Side-chain swaps in a minibinder against YwnA

The binder covers a mostly helical surface of the HTH-type transcriptional regulator YwnA, where valine and leucine side chains lie among arginines and glutamates, and extends onto a neighboring loop that carries a proline.

Target sequence: MSVGIHILTVLALKRDEPSTSEFLAQSVNTNPVVIRRLLGTLREAGIVDSRTGVGGGWTLRVEPERITLLDILHALEPREEPFGLHHSKPNPECPCGQHIVSVLCETYEEVRDAKARVLKGITVADITRKILDRIEKDPAASAIASAGC

The starting design is a 93-residue minibinder that meets this surface mainly with its second, third and fourth helices.

Starting sequence: SFNYVSVAMRLVQNDEFISRALSAAKSGASDNQIVLIMEKESYPETHGSASDEELDKLFDLFDELVPIVKANVGLSDEELKEKLKEFLKEKAQ

Predicted complex (target, then binder):
Amino acid sequence: MSVGIHILTVLALKRDEPSTSEFLAQSVNTNPVVIRRLLGTLREAGIVDSRTGVGGGWTLRVEPERITLLDILHALEPREEPFGLHHSKPNPECPCGQHIVSVLCETYEEVRDAKARVLKGITVADITRKILDRIEKDPAASAIASAGC
Amino acid sequence: SFNYVSVAMRLVQNDEFISRALSAAKSGASDNQIVLIMEKESYPETHGSASDEELDKLFDLFDELVPIVKANVGLSDEELKEKLKEFLKEKAQ
Repeated sequence: MSVGIHILTVLALKRDEPSTSEFLAQSVNTNPVVIRRLLGTLREAGIVDSRTGVGGGWTLRVEPERITLLDILHALEPREEPFGLHHSKPNPECPCGQHIVSVLCETYEEVRDAKARVLKGITVADITRKILDRIEKDPAASAIASAGC
Repeated sequence: SFNYVSVAMRLVQNDEFISRALSAAKSGASDNQIVLIMEKESYPETHGSASDEELDKLFDLFDELVPIVKANVGLSDEELKEKLKEFLKEKAQ
């Protein structure tokens, strides 16, 4: 998820200029093949577009203000399993063992729902703005950002 | 030297990988989401030791494993592991 947010932040900064997997891989400091797979997944979710040919690359399909962190989570990660439950089934002859799984499942759903509410309230534009604010306060980072993300 | 078939063979023998891949497929994960699980679990062997071309071949092999995982969501972890191992033995030839 974090690498996906990083990719989308760079694309938001470059808006109309396509970014290659190689450029994005240098920013993330990882292999371009990994970046291409993440971008392919984001394209399936309708978040990015690819352009083929010389000077081709990746751009946002959706405005950064409309891409939530929840959208990114759903695009990149499988549906979460219930809270990391016991490897073995709890003892059904124990009163705690009879009910612990259902109680933990309900608790996990509350945690999952709270996470989703928070992530739905945060956009790629919000993250980009926070990064730009920090670059402005850091002279060394500002010099690097002026050369390109 | 780096051997992408041997990397895949060690991946499919990892019990945590098999369980995670089956769970993802049962939950309706996309092909690319399952490949990303494979990438994450193989990262310690590929990081810093594989060229881009070798990683491309490894990811092409991962793409061939995905339909096997998705076609066999009804199998046990051990049964899926054996099917994936059998496929990879044929690729090694």

All structures and outcomes here are computed, from an assessment of each predicted interface, and none is measured. Each mutant is made from and compared with the parent, meaning the best design up to that point.

Mutant 1. Aspartate 63 to histidine, when placed in the parent, shifts predicted binding unfavorably. In the binder's fourth helix, Asp63 forms a salt bridge with target Arg37, whereas the mutant cannot be placed on the target with confidence. Histidine carries no negative charge, so the lost pairing is the likely cause. Asp63 stays.

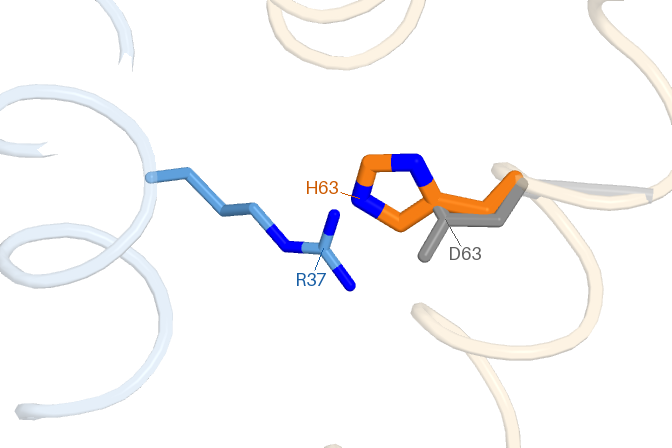
Aspartate 63 to histidine is laid onto the parent's pose beside target Arg37, with the old side chain gray, the new one orange and the target blue. These views use one predicted model apiece and draw its polar contacts as dashes; the text counts only contacts that most of the models share.

Mutant 2. The predicted consequence of asparagine 32 to tyrosine with leucine 55 to lysine is weakened binding. Binder Asn32, in the third helix, rests against target Thr41 and hydrogen-bonds to Glu44, while binder Leu55, in the fourth, covers target Asn31 and Val33. No reliable complex emerges for the mutant. Either the bulky ring or a charge beside the valine could be responsible, and neither swap is kept.

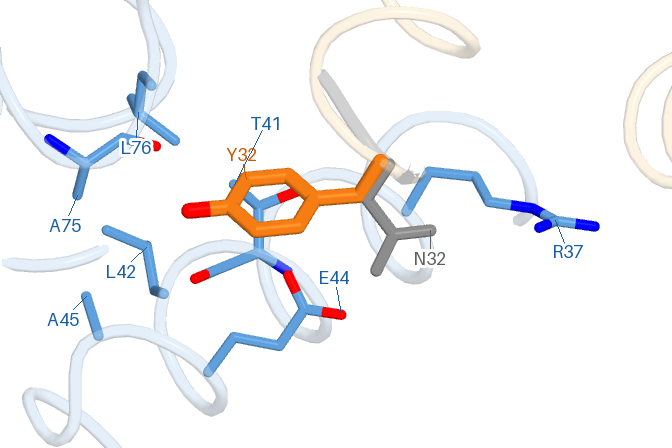
Asparagine 32 to tyrosine is overlaid on the parent's pose near target Arg37, Thr41, Glu44 and Leu76.

Mutant 3. With asparagine 32 to histidine and aspartate 52 to leucine, modelled recognition of the target is poorer than in the parent. Asp52, in the binder's fourth helix, hydrogen-bonds to target Asn31, which a leucine side chain cannot do. Histidine may also fit less well than asparagine beside target Thr41 and Glu44. The mutant's placement is uncertain and the swaps cannot be separated, so the parent stands without a clear culprit.

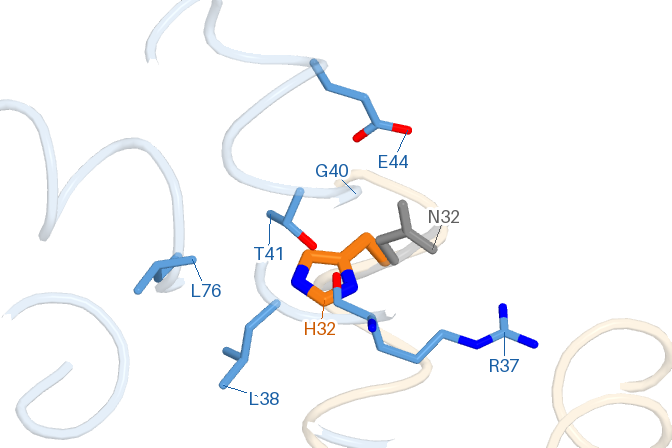
Asparagine 32 to histidine is set on the parent's pose among target Arg37, Leu38, Thr41 and Glu44.

Mutant 4. Introducing aspartate 56 to leucine moves computed binding in an unfavorable direction. Asp56, on the binder's fourth helix, makes a salt bridge with target Arg36, and the mutant has no well-defined position on the target. A hydrocarbon side chain is presumably a poor neighbor for that arginine. The aspartate is retained.

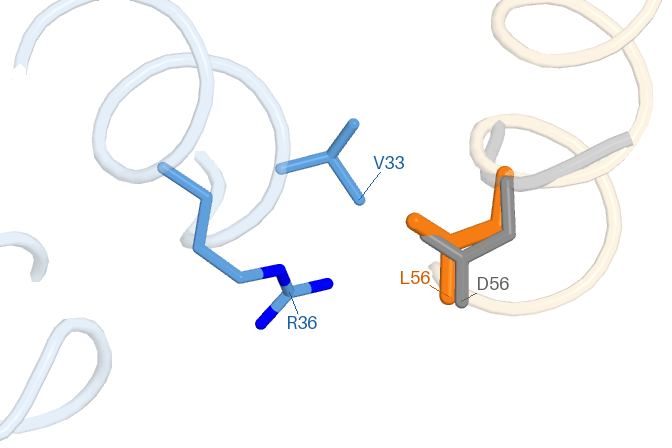
Aspartate 56 to leucine is shown on the parent's pose with target Val33 and Arg36.

Mutant 5. Serine 23 to glutamate with leucine 36 to aspartate results in weaker predicted binding. Ser23, in the binder's second helix, touches and hydrogen-bonds to target Glu81, and Leu36, in its third, lies against target Leu38. The new contacts cannot be read with confidence. One swap would bring like charges together and the other would press a charge against a nonpolar side chain, so either could account for the loss. Both are dropped.

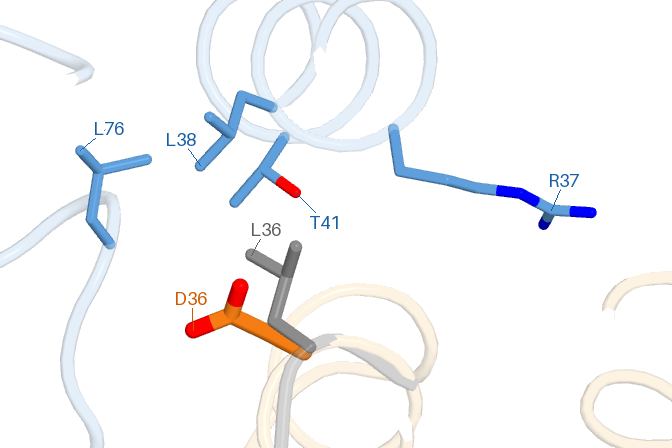
Leucine 36 to aspartate is laid onto the parent's pose near target Arg37, Leu38, Thr41 and Leu76.

Mutant 6. In the mutant carrying asparagine 32 to glutamate and serine 51 to threonine, recognition is expected to be poorer than in the parent. Binder Ser51 sits in a loop without lasting target contact, whereas Asn32 hydrogen-bonds to target Glu44. Repulsion between the glutamates is a plausible explanation, although no trustworthy pose is available and the threonine may contribute. The parent is unchanged.

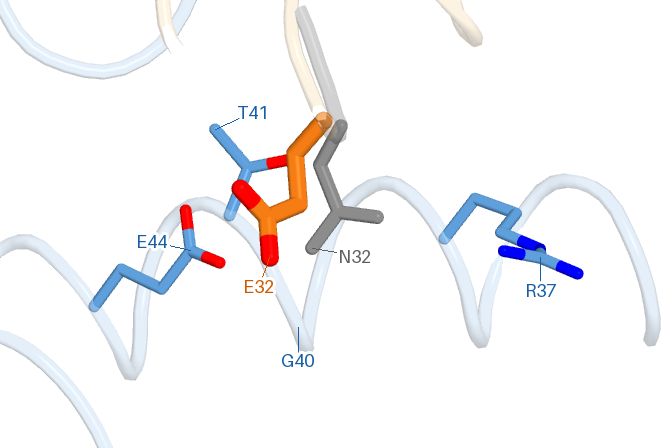
Asparagine 32 to glutamate is overlaid on the parent's pose beside target Arg37, Gly40, Thr41 and Glu44.

Mutant 7. Alanine 29 to threonine, placed in the parent, shifts modelled binding unfavorably. From a binder loop, Ala29 leans on target Pro78, but with threonine the binder finds no convincing placement. There may be too little room for a branched, partly polar side chain here. Alanine remains.

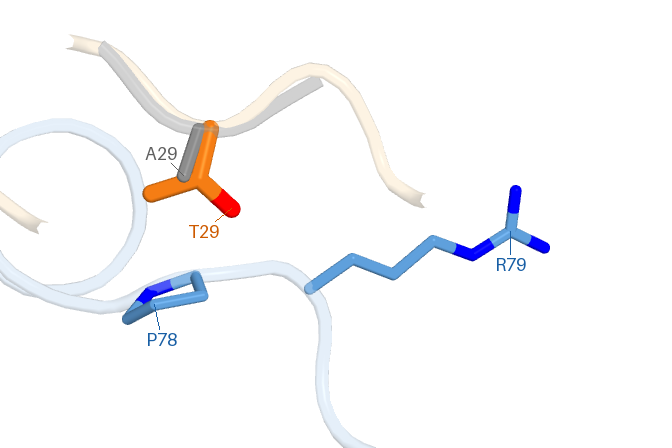
Alanine 29 to threonine is set on the parent's pose next to target Pro78 and Arg79.

Mutant 8. The predicted consequence of serine 30 to threonine with isoleucine 37 to tryptophan is greatly strengthened binding. In the binder's third helix, Ile37 only grazes target Pro78, whereas Trp37 packs against it. In the preceding loop, Ser30 hydrogen-bonds to target Glu44, and Thr30 makes no steady contact. Elsewhere, binder Asn32 gains a hydrogen bond to target Arg37, binder Gln33 settles against target Glu77 and Pro78, and binder Asp56 loses its salt bridge with target Arg36. Aromatic rings pair well with proline, which suggests a role for the tryptophan, but neither swap is tested alone. Both are carried into the new parent.

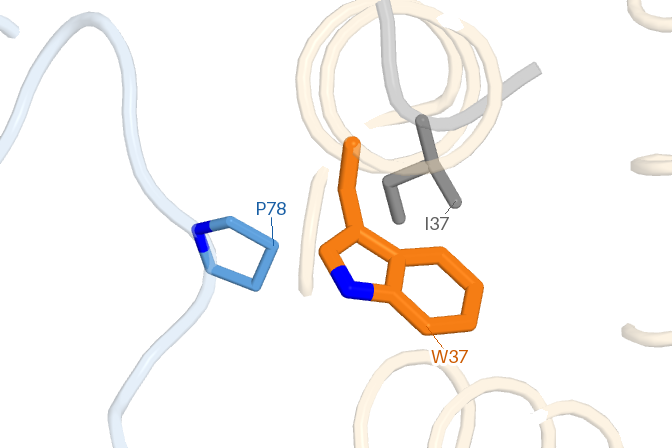
Isoleucine 37 to tryptophan is shown with target Pro78.

Mutant 9. In the asparagine 32 to aspartate mutant, computed recognition is far poorer than in the parent. The binder's amide hydrogen-bonds to target Arg37 and Glu44 while resting on Thr41, and the mutant yields no dependable complex. Aspartate is nearly the same size, so chemistry is the probable cause: it removes a hydrogen-bond donor and puts a negative charge near Glu44. Asn32 is kept.

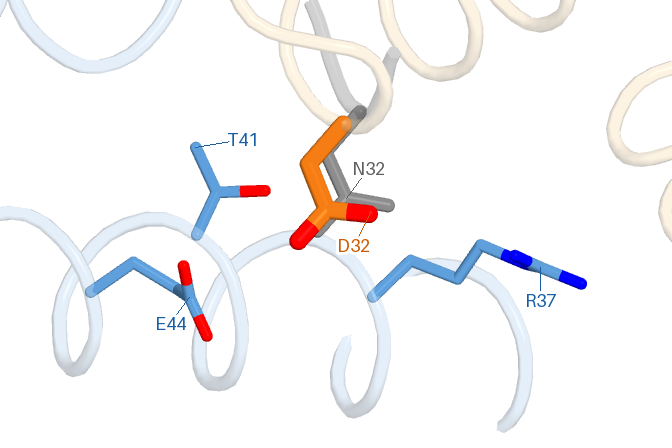
Asparagine 32 to aspartate appears with target Arg37, Thr41 and Glu44.

Mutant 10. Aspartate 56 to glutamate, when placed in the parent, shifts predicted binding favorably. In this parent Asp56 contacts only target Val33. Glu56 keeps that contact and restores the salt bridge with target Arg36, probably because its extra methylene gives the charge enough reach. Together with the leucine result, this points to a preference for an acid here. Glu56 is carried forward.

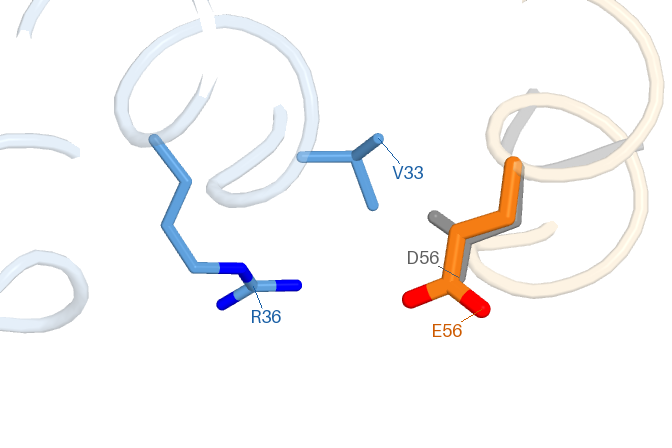
Aspartate 56 to glutamate is drawn beside target Val33 and Arg36.

Mutant 11. Phenylalanine 59 to leucine leads to much weaker modelled binding. From the binder's fourth helix, Phe59 spans target Val33, Val34 and Arg37, but leucine reaches only Val33. Binder Asp52 and Leu55 also lose touch with that valine, and Glu56 loses its salt bridge, although binder Glu39 gains packing against target Val34. The broad ring appears to help seat the whole helix, and it stays.

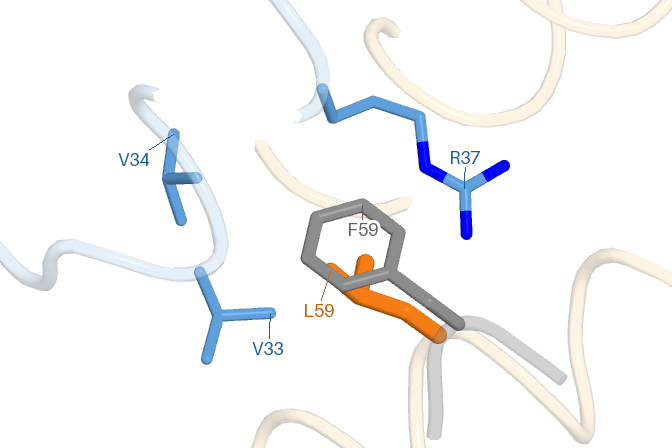
Phenylalanine 59 to leucine is shown against target Val33, Val34 and Arg37.

Mutant 12. With alanine 24 to leucine, predicted recognition falls below that of the parent. Both side chains touch target Pro78 from the binder's second helix. In the mutant, however, binder Trp37 no longer meets the proline, and the salt bridge from binder Glu56 to target Arg36 is gone. The larger residue may crowd the tryptophan and nudge the binder out of position. Ala24 is retained.

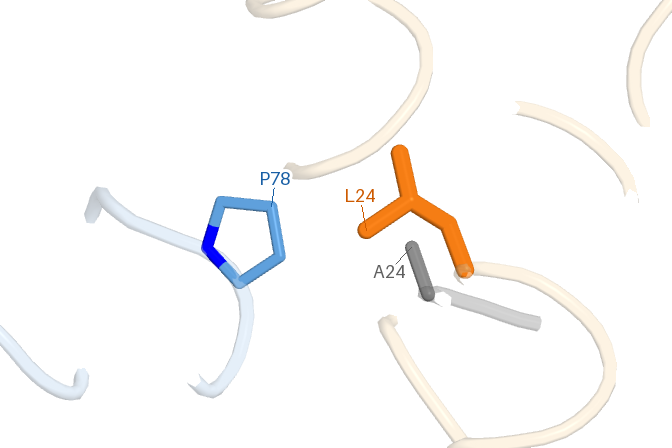
Alanine 24 to leucine appears next to target Pro78.

Mutant 13. Glutamate 39 to leucine and glutamate 56 to leucine together shift expected binding sharply for the worse. Glu39, in the binder's third helix, just brushes target Val34, while Glu56 lies on target Val33 and pairs with Arg36. The mutant cannot be positioned reliably. Leucine at 56 is also unfavorable alone in an earlier parent, making it the likelier cause, though the effect of Leu39 is unknown. Neither is kept.

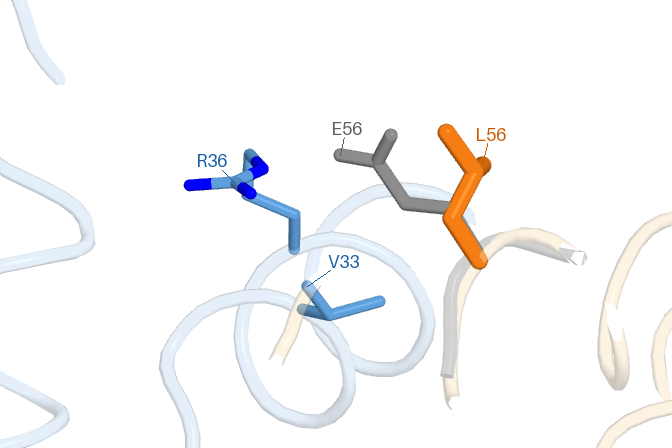
Glutamate 56 to leucine is laid onto the parent's pose beside target Val33 and Arg36.

Mutant 14. The computed consequence of arginine 20 to lysine is essentially preserved binding. Neither side chain holds a contact with the target from this site in the binder's second helix, and the charge is the same, which probably explains the indifference. The parent keeps Arg20.

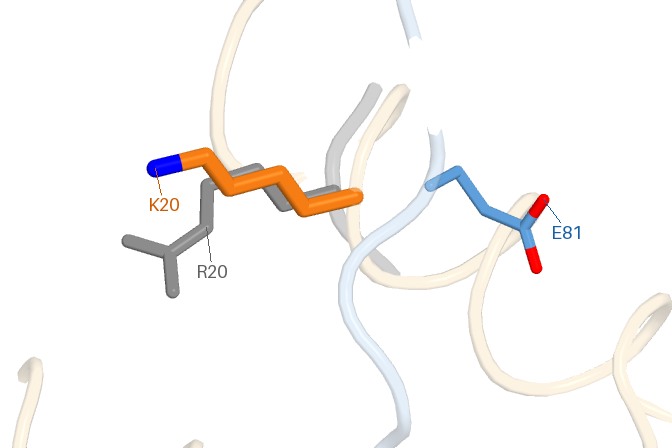
Arginine 20 to lysine is drawn with target Glu81.

Mutant 15. In the mutant combining glutamate 39 to tyrosine and aspartate 52 to serine, predicted recognition is improved over the parent. Binder Tyr39 packs against target Val34, which the glutamate hardly reaches. Binder Ser52 maintains the aspartate's hydrogen bond to target Asn31 but gives up its contact with Val33. Better coverage of Val34 may explain the gain, though the contributions are not separated. Both swaps are adopted.

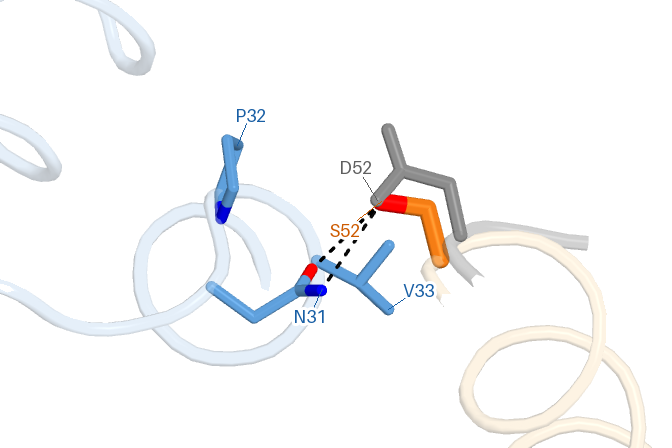
Aspartate 52 to serine is shown with target Asn31, Pro32 and Val33.

Mutant 16. Glutamine 33 to histidine with isoleucine 34 to glycine, placed in the parent, shifts modelled binding very unfavorably. In the binder's third helix, Gln33 hydrogen-bonds to the target backbone at His74, Ala75 and Glu77 and lies against Glu77 and Pro78. His33 retains only the Ala75 bond, while touching target Thr41, Leu76 and Pro78. Binder Ile34 skims the proline, and glycine makes no steady contact. Binder Ala24 and Ala29 also come away from Pro78, and binder Leu36 from Thr41. Lost hydrogen bonds, a helix loosened by glycine, or both could be responsible. The swaps are discarded.

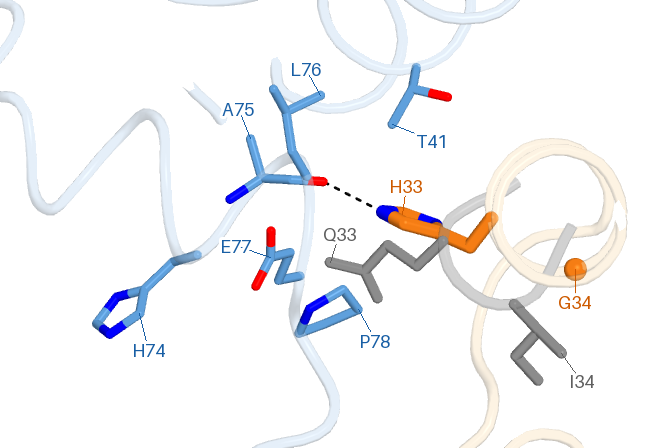
Glutamine 33 to histidine and isoleucine 34 to glycine appear with target Thr41 and His74 through Pro78.

The best design overall is mutant 15, which is predicted to bind far better than the starting design. It carries serine 30 to threonine, isoleucine 37 to tryptophan, glutamate 39 to tyrosine, aspartate 52 to serine and aspartate 56 to glutamate.

Final sequence: SFNYVSVAMRLVQNDEFISRALSAAKSGATDNQIVLWMYKESYPETHGSASSEELEKLFDLFDELVPIVKANVGLSDEELKEKLKEFLKEKAQ

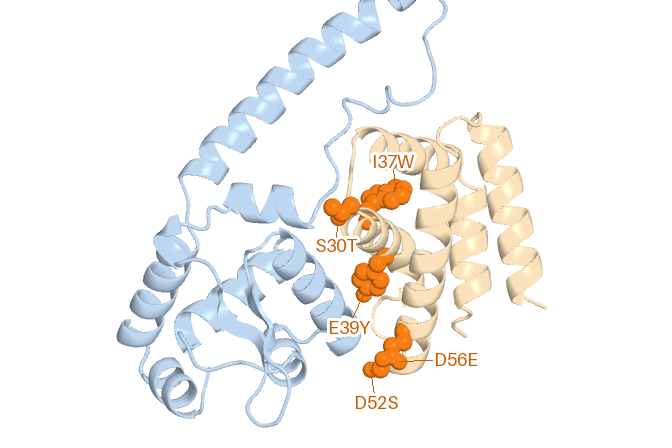
The whole final complex shows the target in pale blue and the binder in pale orange, with side chains that differ from the start as orange spheres.

Around target Pro78, the predictions favor small binder residues at 24 and 29, tryptophan at 37, and glutamine at 33 to bond with the nearby target backbone. Over target Val33 and Val34, they favor phenylalanine at 59, supported by leucine at 55 and tyrosine at 39, with a small polar residue at 52 for target Asn31. The target's Arg36 and Arg37 are best met by acids, glutamate at 56 and aspartate at 63. Near target Leu38 and Thr41, the preferred binder residues are leucine at 36 and a neutral asparagine at 32, while serine at 23 suits target Glu81. The evidence for positions 23, 33, 36, 37, 39, 52 and 55 comes only from paired swaps and is less certain. The clearest changes to avoid, by these predictions, are an acid at 32, added bulk at 24 or 29, loss of the ring at 59, and removal of the negative charge at 56 or 63.